A helical minibinder against a Chitinophaga DUF2147 protein

The surface this binder covered was a patch of largely nonpolar beta strands, bordered by loops carrying both charged and nonpolar side chains. It belonged to a DUF2147 domain-containing protein from Chitinophaga, and the binder was a helical miniprotein of 81 residues. All structures and changes in binding described here were computed, not measured.

Target sequence: MKTLAFFLLLITTSFTPDTILGKWTNADKSKELTLVKNGNAYTGTSEGKEILQNLVYSNGTYTGKVFLPKRKQTFPCTITLQGDDTIQITVKAGFMSQTKIWTRIK

Starting binder: SEEEEYVELVLEFFSADFLRRLARGSRRMIRVYGERLRRLIAEGAPEEEIEEARERVEEAEEYRPIATDILRADAERLAAQ

Here is the predicted structure of the unmutated complex.
């Protein structure tokens, strides 16, 4: 029983944090976000602006910041994958947070 | 314009309804924890309790103007359509 469970785990999972890389769109497909790797972290850009910064992967979650250039403010942000083609982006504003769904552009 | 495109992008992370709730919540937090902070100082409470209340006020004061500024910019954008 334990030997079978071990082999099933090996067959079903080949995850790498680099799965987050690529292009993503919001629910109504009006915006595009490109996630790239910068050293030991990931960044997200839209229209040449680096709005997601210092995303570091640990235990299934990418943790970093959303940057608002006009106010030079950052917001804590986390990203989780739901399969290879869907991400949830959660942004915290103090005691509140909001989650939005983005899907991969292939 | 660039400003309009930026506001639209920000609103994909924070909906307008979320920002309205954040602005109202931040004003309430400033009122509640501001009153608590004044009381704790007057009573000579432990510095840890004073600092915790102060941090709550400072955090709310950080987020409130951001929420209201984005909401104002969005309203101006929609009015110009």
């Amino acid at each position: 029983m334990k030997t079978l469970a071990f082999f099933l785990l090996l067959i079903t999972t080949s995850f790498t944090p680099d799965t987050i890389l690529g292009k993503w769109t919001n629910a109504d497909k009006s915006k595009e976000l490109t996630l790239v790797k910068n050293g030991n972290a990931y960044t997200g850009t839209s229209e040449g602006k680096e709005i997601l910064q210092n995303l570091v992967y640990s235990n299934g979650t990418y943790t970093g910041k959303v940057f608002l250039p006009k106010r030079k403010q950052t917001f804590p942000c986390t990203i989780t994958l739901q399969g290879d083609d869907t991400i949830q982006i959660t942004v915290k504003a103090g005691f509140m947070s909001q989650t939005k769904i983005w899907t991969r552009i292939k | 314009s660039e400003e309009e495109e930026y506001v639209e992008l920000v609103l994909e992370f924070f909906s307008a309804d979320f920002l309205r709730r954040l602005a109202r919540g931040s004003r309430r937090m400033i009122r509640v924890y501001g009153e608590r902070l004044r009381r704790l100082i007057a009573e000579g409470a432990p510095e840890e309790e004073i600092e915790e209340a102060r941090e709550r006020v400072e955090e709310a004061e950080e987020y409130r103007p951001i929420a209201t500024d984005i909401l104002r910019a969005d309203a101006e954008r929609l009015a110009a359509q």

Each design was made from the template, meaning the best binder so far, and compared with it. Every replacement was in the binder.

The first design carried I66H in helix 3, where isoleucine lay against target Q73 and F75. It was predicted to be harmless. Histidine hydrogen-bonded to target Q73 and reached R71 but left F75, perhaps an even trade of nonpolar contact for polar.

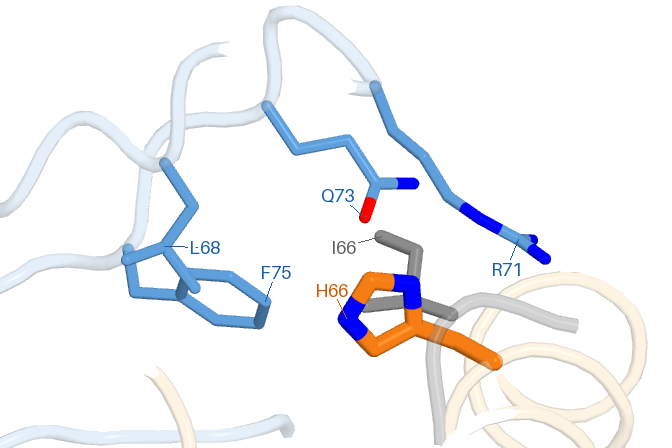
I66H beside target L68, R71, Q73 and F75, with the old side chain gray, the new one orange and target residues blue. Dashes in these pictures mark polar contacts in a single prediction; the discussion ignores those that don't recur across predictions.

Next came E5A with E59A. In helix 1, E5 sat near the like charge of target E47, while E59 in helix 3 touched target G94. The modelled interaction was about as strong as before. Neither alanine kept a steady contact, and the template stayed.

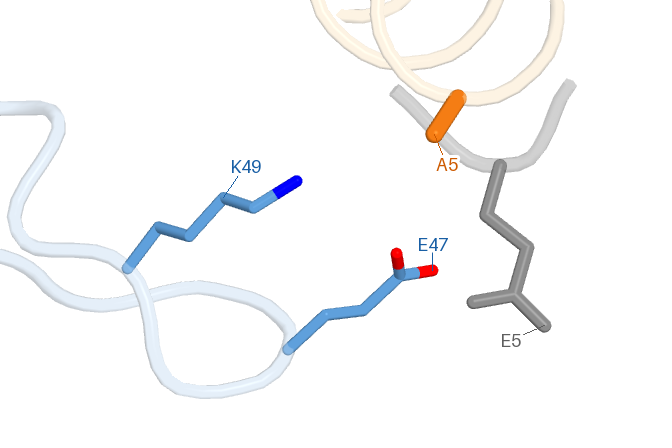
E5A with target E47 and K49.

F14Y added a hydroxyl to a ring that rested on target F75 and V91 from the loop after helix 1. The calculation had no real preference. Tyrosine touched target V66 and V91 and hydrogen-bonded to the backbone of K92. Losing the F75 contact and a backbone hydrogen bond between binder S15 and target Q98 may have offset that.

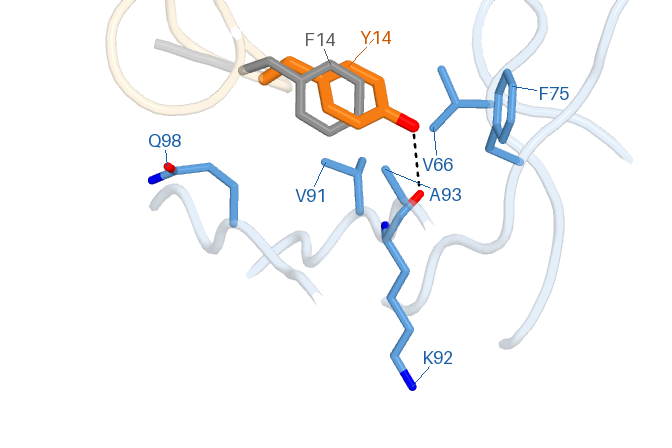
F14Y among target V66, F75, V91 and K92.

F13M replaced a helix 1 ring that nestled among target I51, L52, I89 and V91. The result was a predicted loss. Methionine reached only target I51 and V66, and binder E12 and S15 each lost a hydrogen bond. A slim, flexible chain probably filled this nonpolar site less well.

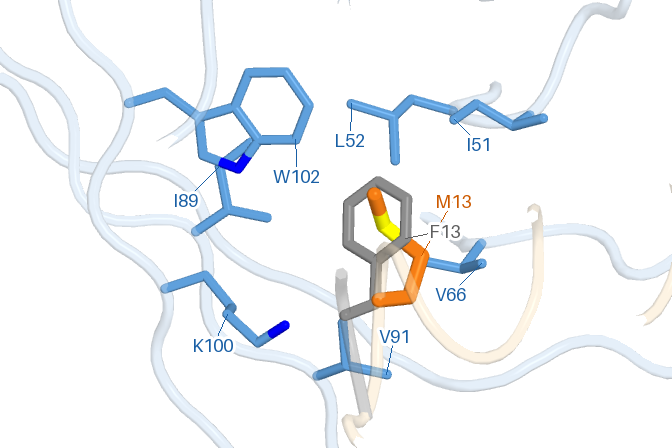
F13M with target I51, L52, V66, I89 and V91.

V10K put lysine in helix 1 where valine touched target L68. The modelled interaction got weaker. Lysine still met L68, and both it and binder Y6 hydrogen-bonded to target Q73, so the contacts offered no clear explanation. Partly burying a charge near target K70 and R71 was one possible cost.

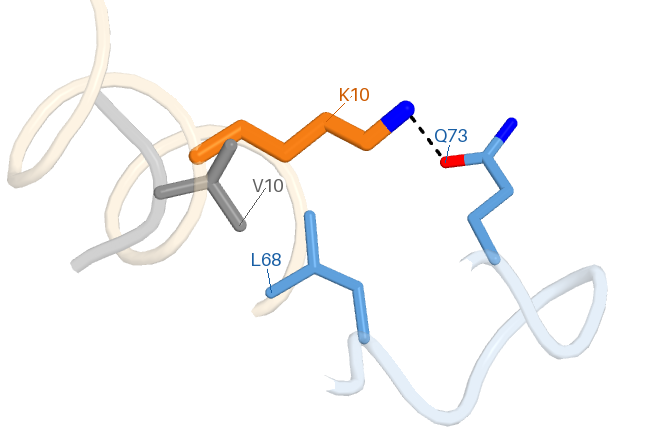
V10K beside target L68 and Q73.

E5A was then made alone, removing the acid near target E47. Predicted binding was essentially unchanged. Alanine only grazed target K31 and E47, suggesting that the repulsion had mattered little. The starting binder remained the template.

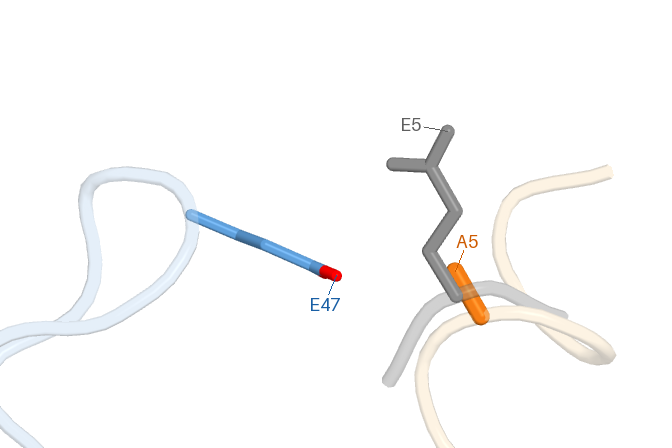
E5A near target E47.

I66F returned to the isoleucine that lay on target Q73 and F75. It brought a large predicted gain and became the template. Phenylalanine kept both partners and also reached target L68. Since histidine had made no difference, the benefit likely came from a ring both broad and nonpolar enough to span L68 and F75.

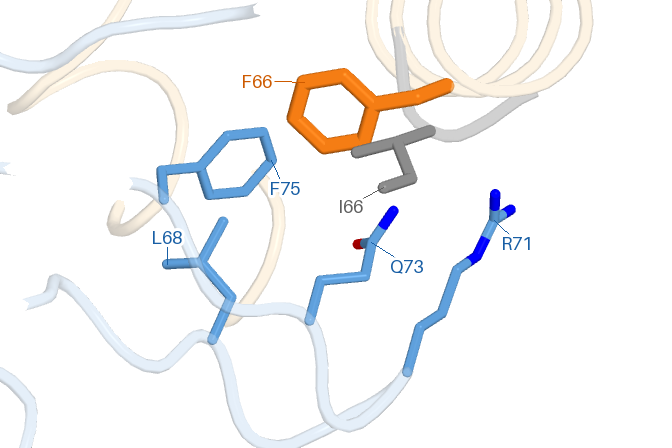
I66F with target L68, R71, Q73 and F75.

E8I and R21Q came together. E8 in helix 1 formed a salt bridge with target K31, and R21 in helix 2 skimmed target M96. The pair was predicted to be harmless but was not kept. Each new residue only brushed the same partner, so the salt bridge seemed dispensable, as exposed ones often are.

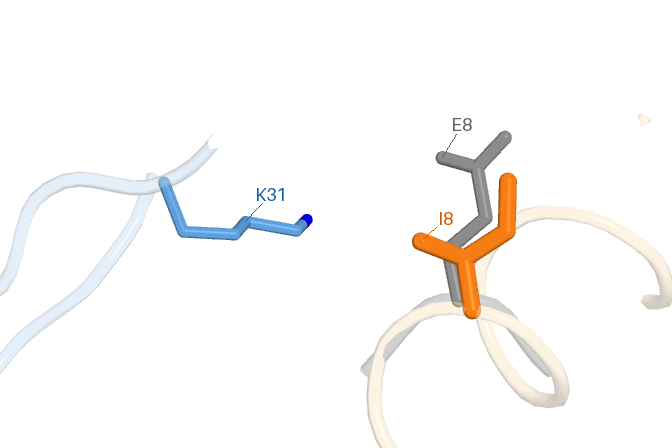
E8I beside target K31.

F13L with F66L exchanged two rings for leucines. F13 contacted target I51, L52, V66, I89 and V91, while F66 covered target L68, Q73 and F75. The calculation strongly disfavored this design. Binder L13 made only glancing contacts, whereas L66 still met target L68 and F75, plus R71. That pointed toward an underfilled site at position 13, though the two effects were not separated.

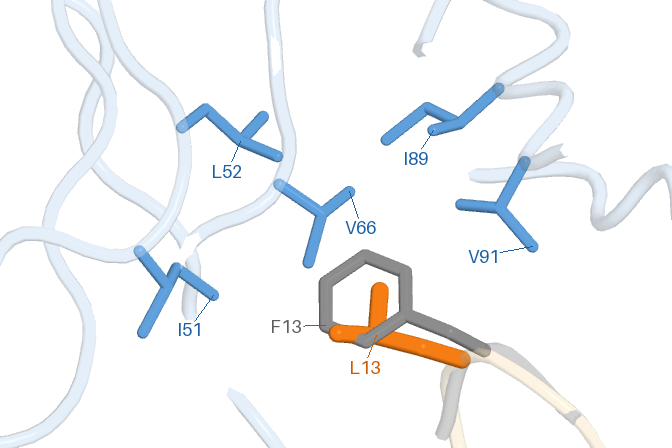
F13L among target I51, L52, V66, I89 and V91.

E12S shortened a helix 1 residue that hydrogen-bonded to target N26, touched K31 and made a backbone hydrogen bond to K100. It was predicted to be helpful and joined the template. Serine gave up those bonds but sat against target N26, K31 and W102, while binder F13 gained target L33 and W102. The small, neutral residue may have let the helix settle closer, and it removed an acid that had started out near target D28.

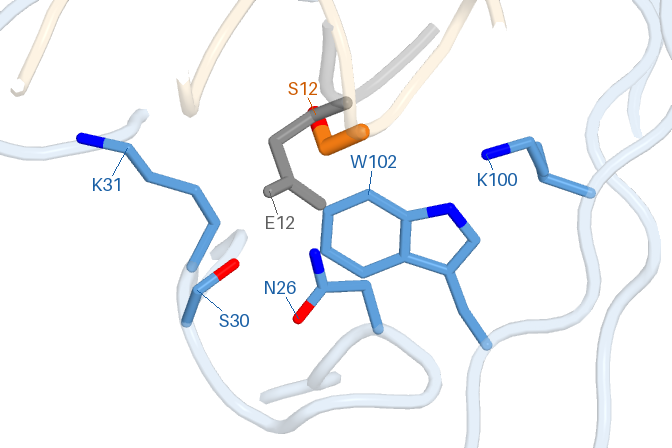
E12S with target N26, K31, K100 and W102.

L11A and S15E altered the end of helix 1 and the following loop. L11 made a backbone hydrogen bond to target K100, and S15 hydrogen-bonded to target Q98. A large predicted loss followed. Glutamate stayed against Q98 and formed a salt bridge with K100, but alanine lost the backbone bond and binder F13 left target L33. Either replacement might have unseated this segment.

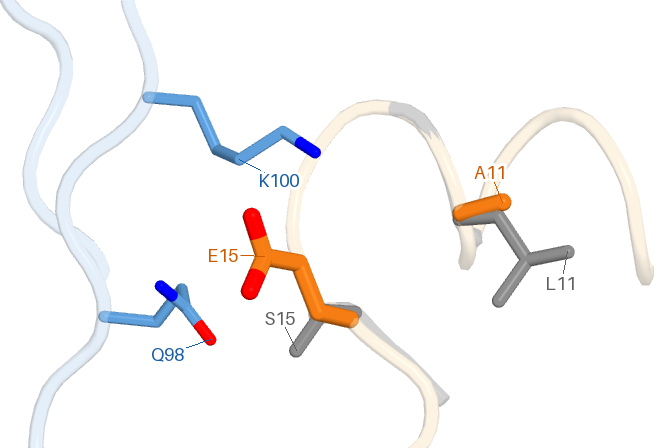
S15E and L11A beside target Q98 and K100.

M29N was paired with Y63M. M29 in helix 2 touched target F95, while Y63 in helix 3 lay on target F75, A93 and G94, hydrogen-bonding to the G94 backbone. The modelled interaction got stronger, and both replacements entered the template. Methionine kept the tyrosine's partners without the hydrogen bond, and asparagine scarcely reached F95. Binder L22 now met target F95, and binder E59 met target G94, so that target loop may have fitted better. Neither replacement could be credited alone.

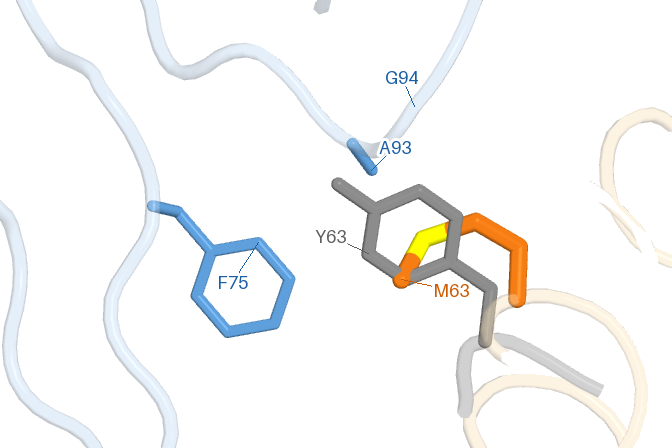
Y63M with target F75, A93 and G94.

L22W enlarged the helix 2 leucine that leaned on target F95 and M96. This was predicted to be very harmful. Tryptophan met target F75 and A93 instead, and binder E59 and M63 both lost target G94. Its bulk probably pushed that target loop out of place.

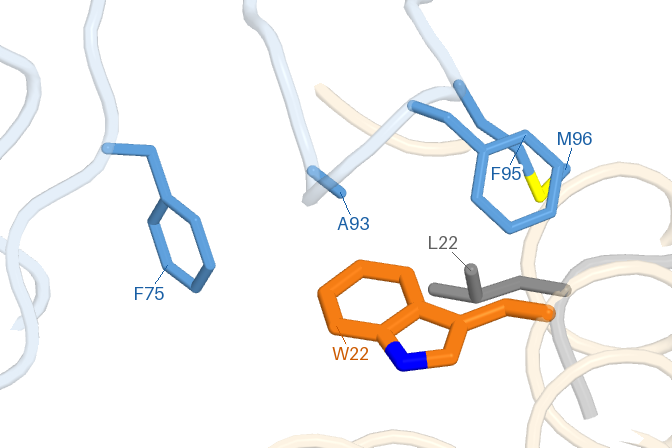
L22W among target F75, A93, F95 and M96.

E8F replaced a glutamate that by now only grazed target K31. The calculation was indifferent, and the template stayed. The ring hardly engaged K31 either, although binder E5 formed a salt bridge with it. As with isoleucine earlier, position 8 seemed too peripheral to use a nonpolar group.

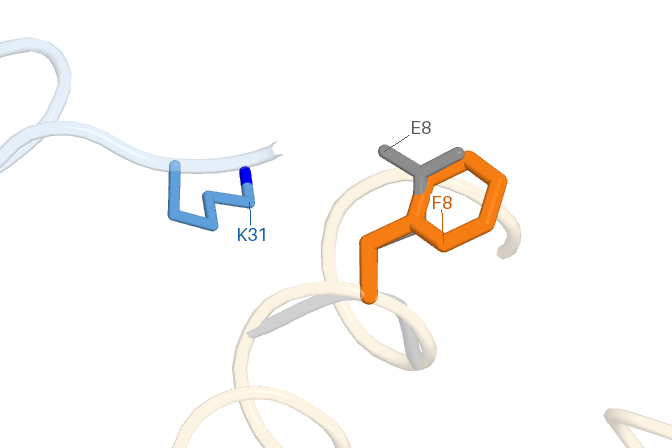
E8F near target K31.

Y6F and S26T were combined. Y6 in helix 1 lay along target L68, P69 and K70, and S26 in helix 2 just reached target F95. There was neither a predicted gain nor a loss, and the pair was not kept. Phenylalanine touched target L68, K70 and R71, while threonine remained marginal. The tyrosine hydroxyl appeared unnecessary.

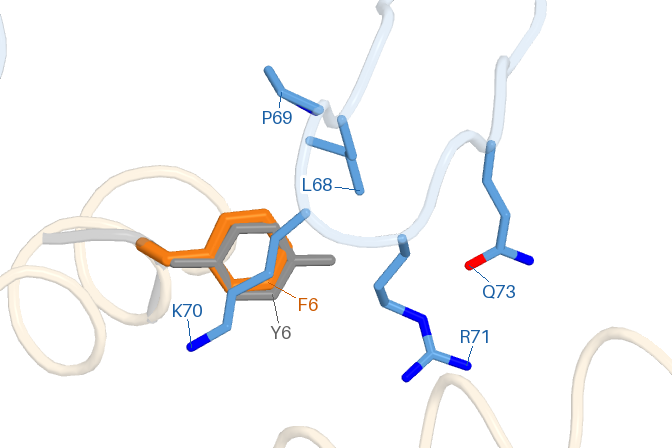
Y6F with target L68, P69, K70 and R71.

V10W with F66Q changed two residues that shared target L68, with F66 also touching target F75. The calculation disfavored the pair. Tryptophan reached L68 and F75, while glutamine met only target R71. The new ring may not have made up for the lost one, though tryptophan could have carried its own cost.

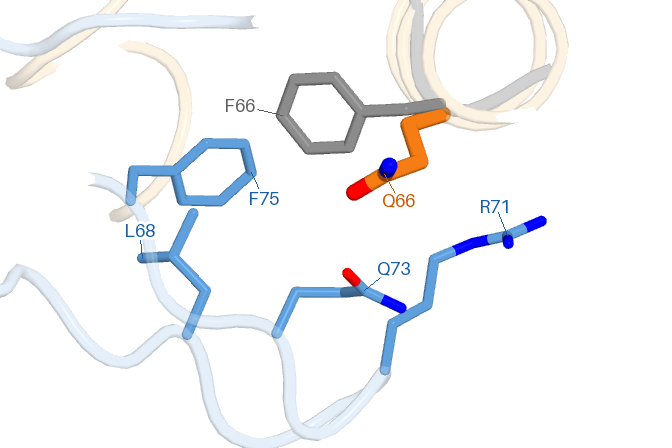
F66Q beside target L68, R71, Q73 and F75.

The best design overall carried E12S, M29N, Y63M and I66F. It showed a large predicted gain over the start, and its interface was modelled with confidence.

Best binder: SEEEEYVELVLSFFSADFLRRLARGSRRNIRVYGERLRRLIAEGAPEEEIEEARERVEEAEEMRPFATDILRADAERLAAQ

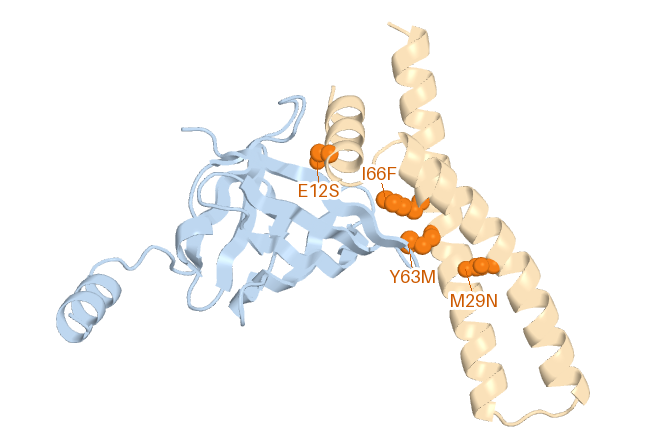
The whole final complex, with the target pale blue, the binder pale orange and side chains that differ from the start as orange spheres.

Against this target, the predictions favored well-fitted nonpolar contact. They preferred phenylalanine at binder position 13, over the target strands around I51, V66 and V91, and at position 66, across target L68 and F75. Binder Y6, L9, V10, F14 and F18 extended that surface. A small, neutral serine suited position 12, while the target loop around G94 and F95 was best met by leucine at 22 and methionine at 63, the latter tested only alongside asparagine at 29. Positions 5 and 8 tolerated change.

The predictions argued against methionine at 13, lysine at 10, tryptophan at 22 and the paired replacements that removed the ring at 66. They also favored leaving binder L11 and S15 in place, with their hydrogen bonds to target K100 and Q98. An added hydrogen bond or salt bridge was no assurance of a predicted gain, especially when nonpolar contact was lost along the way.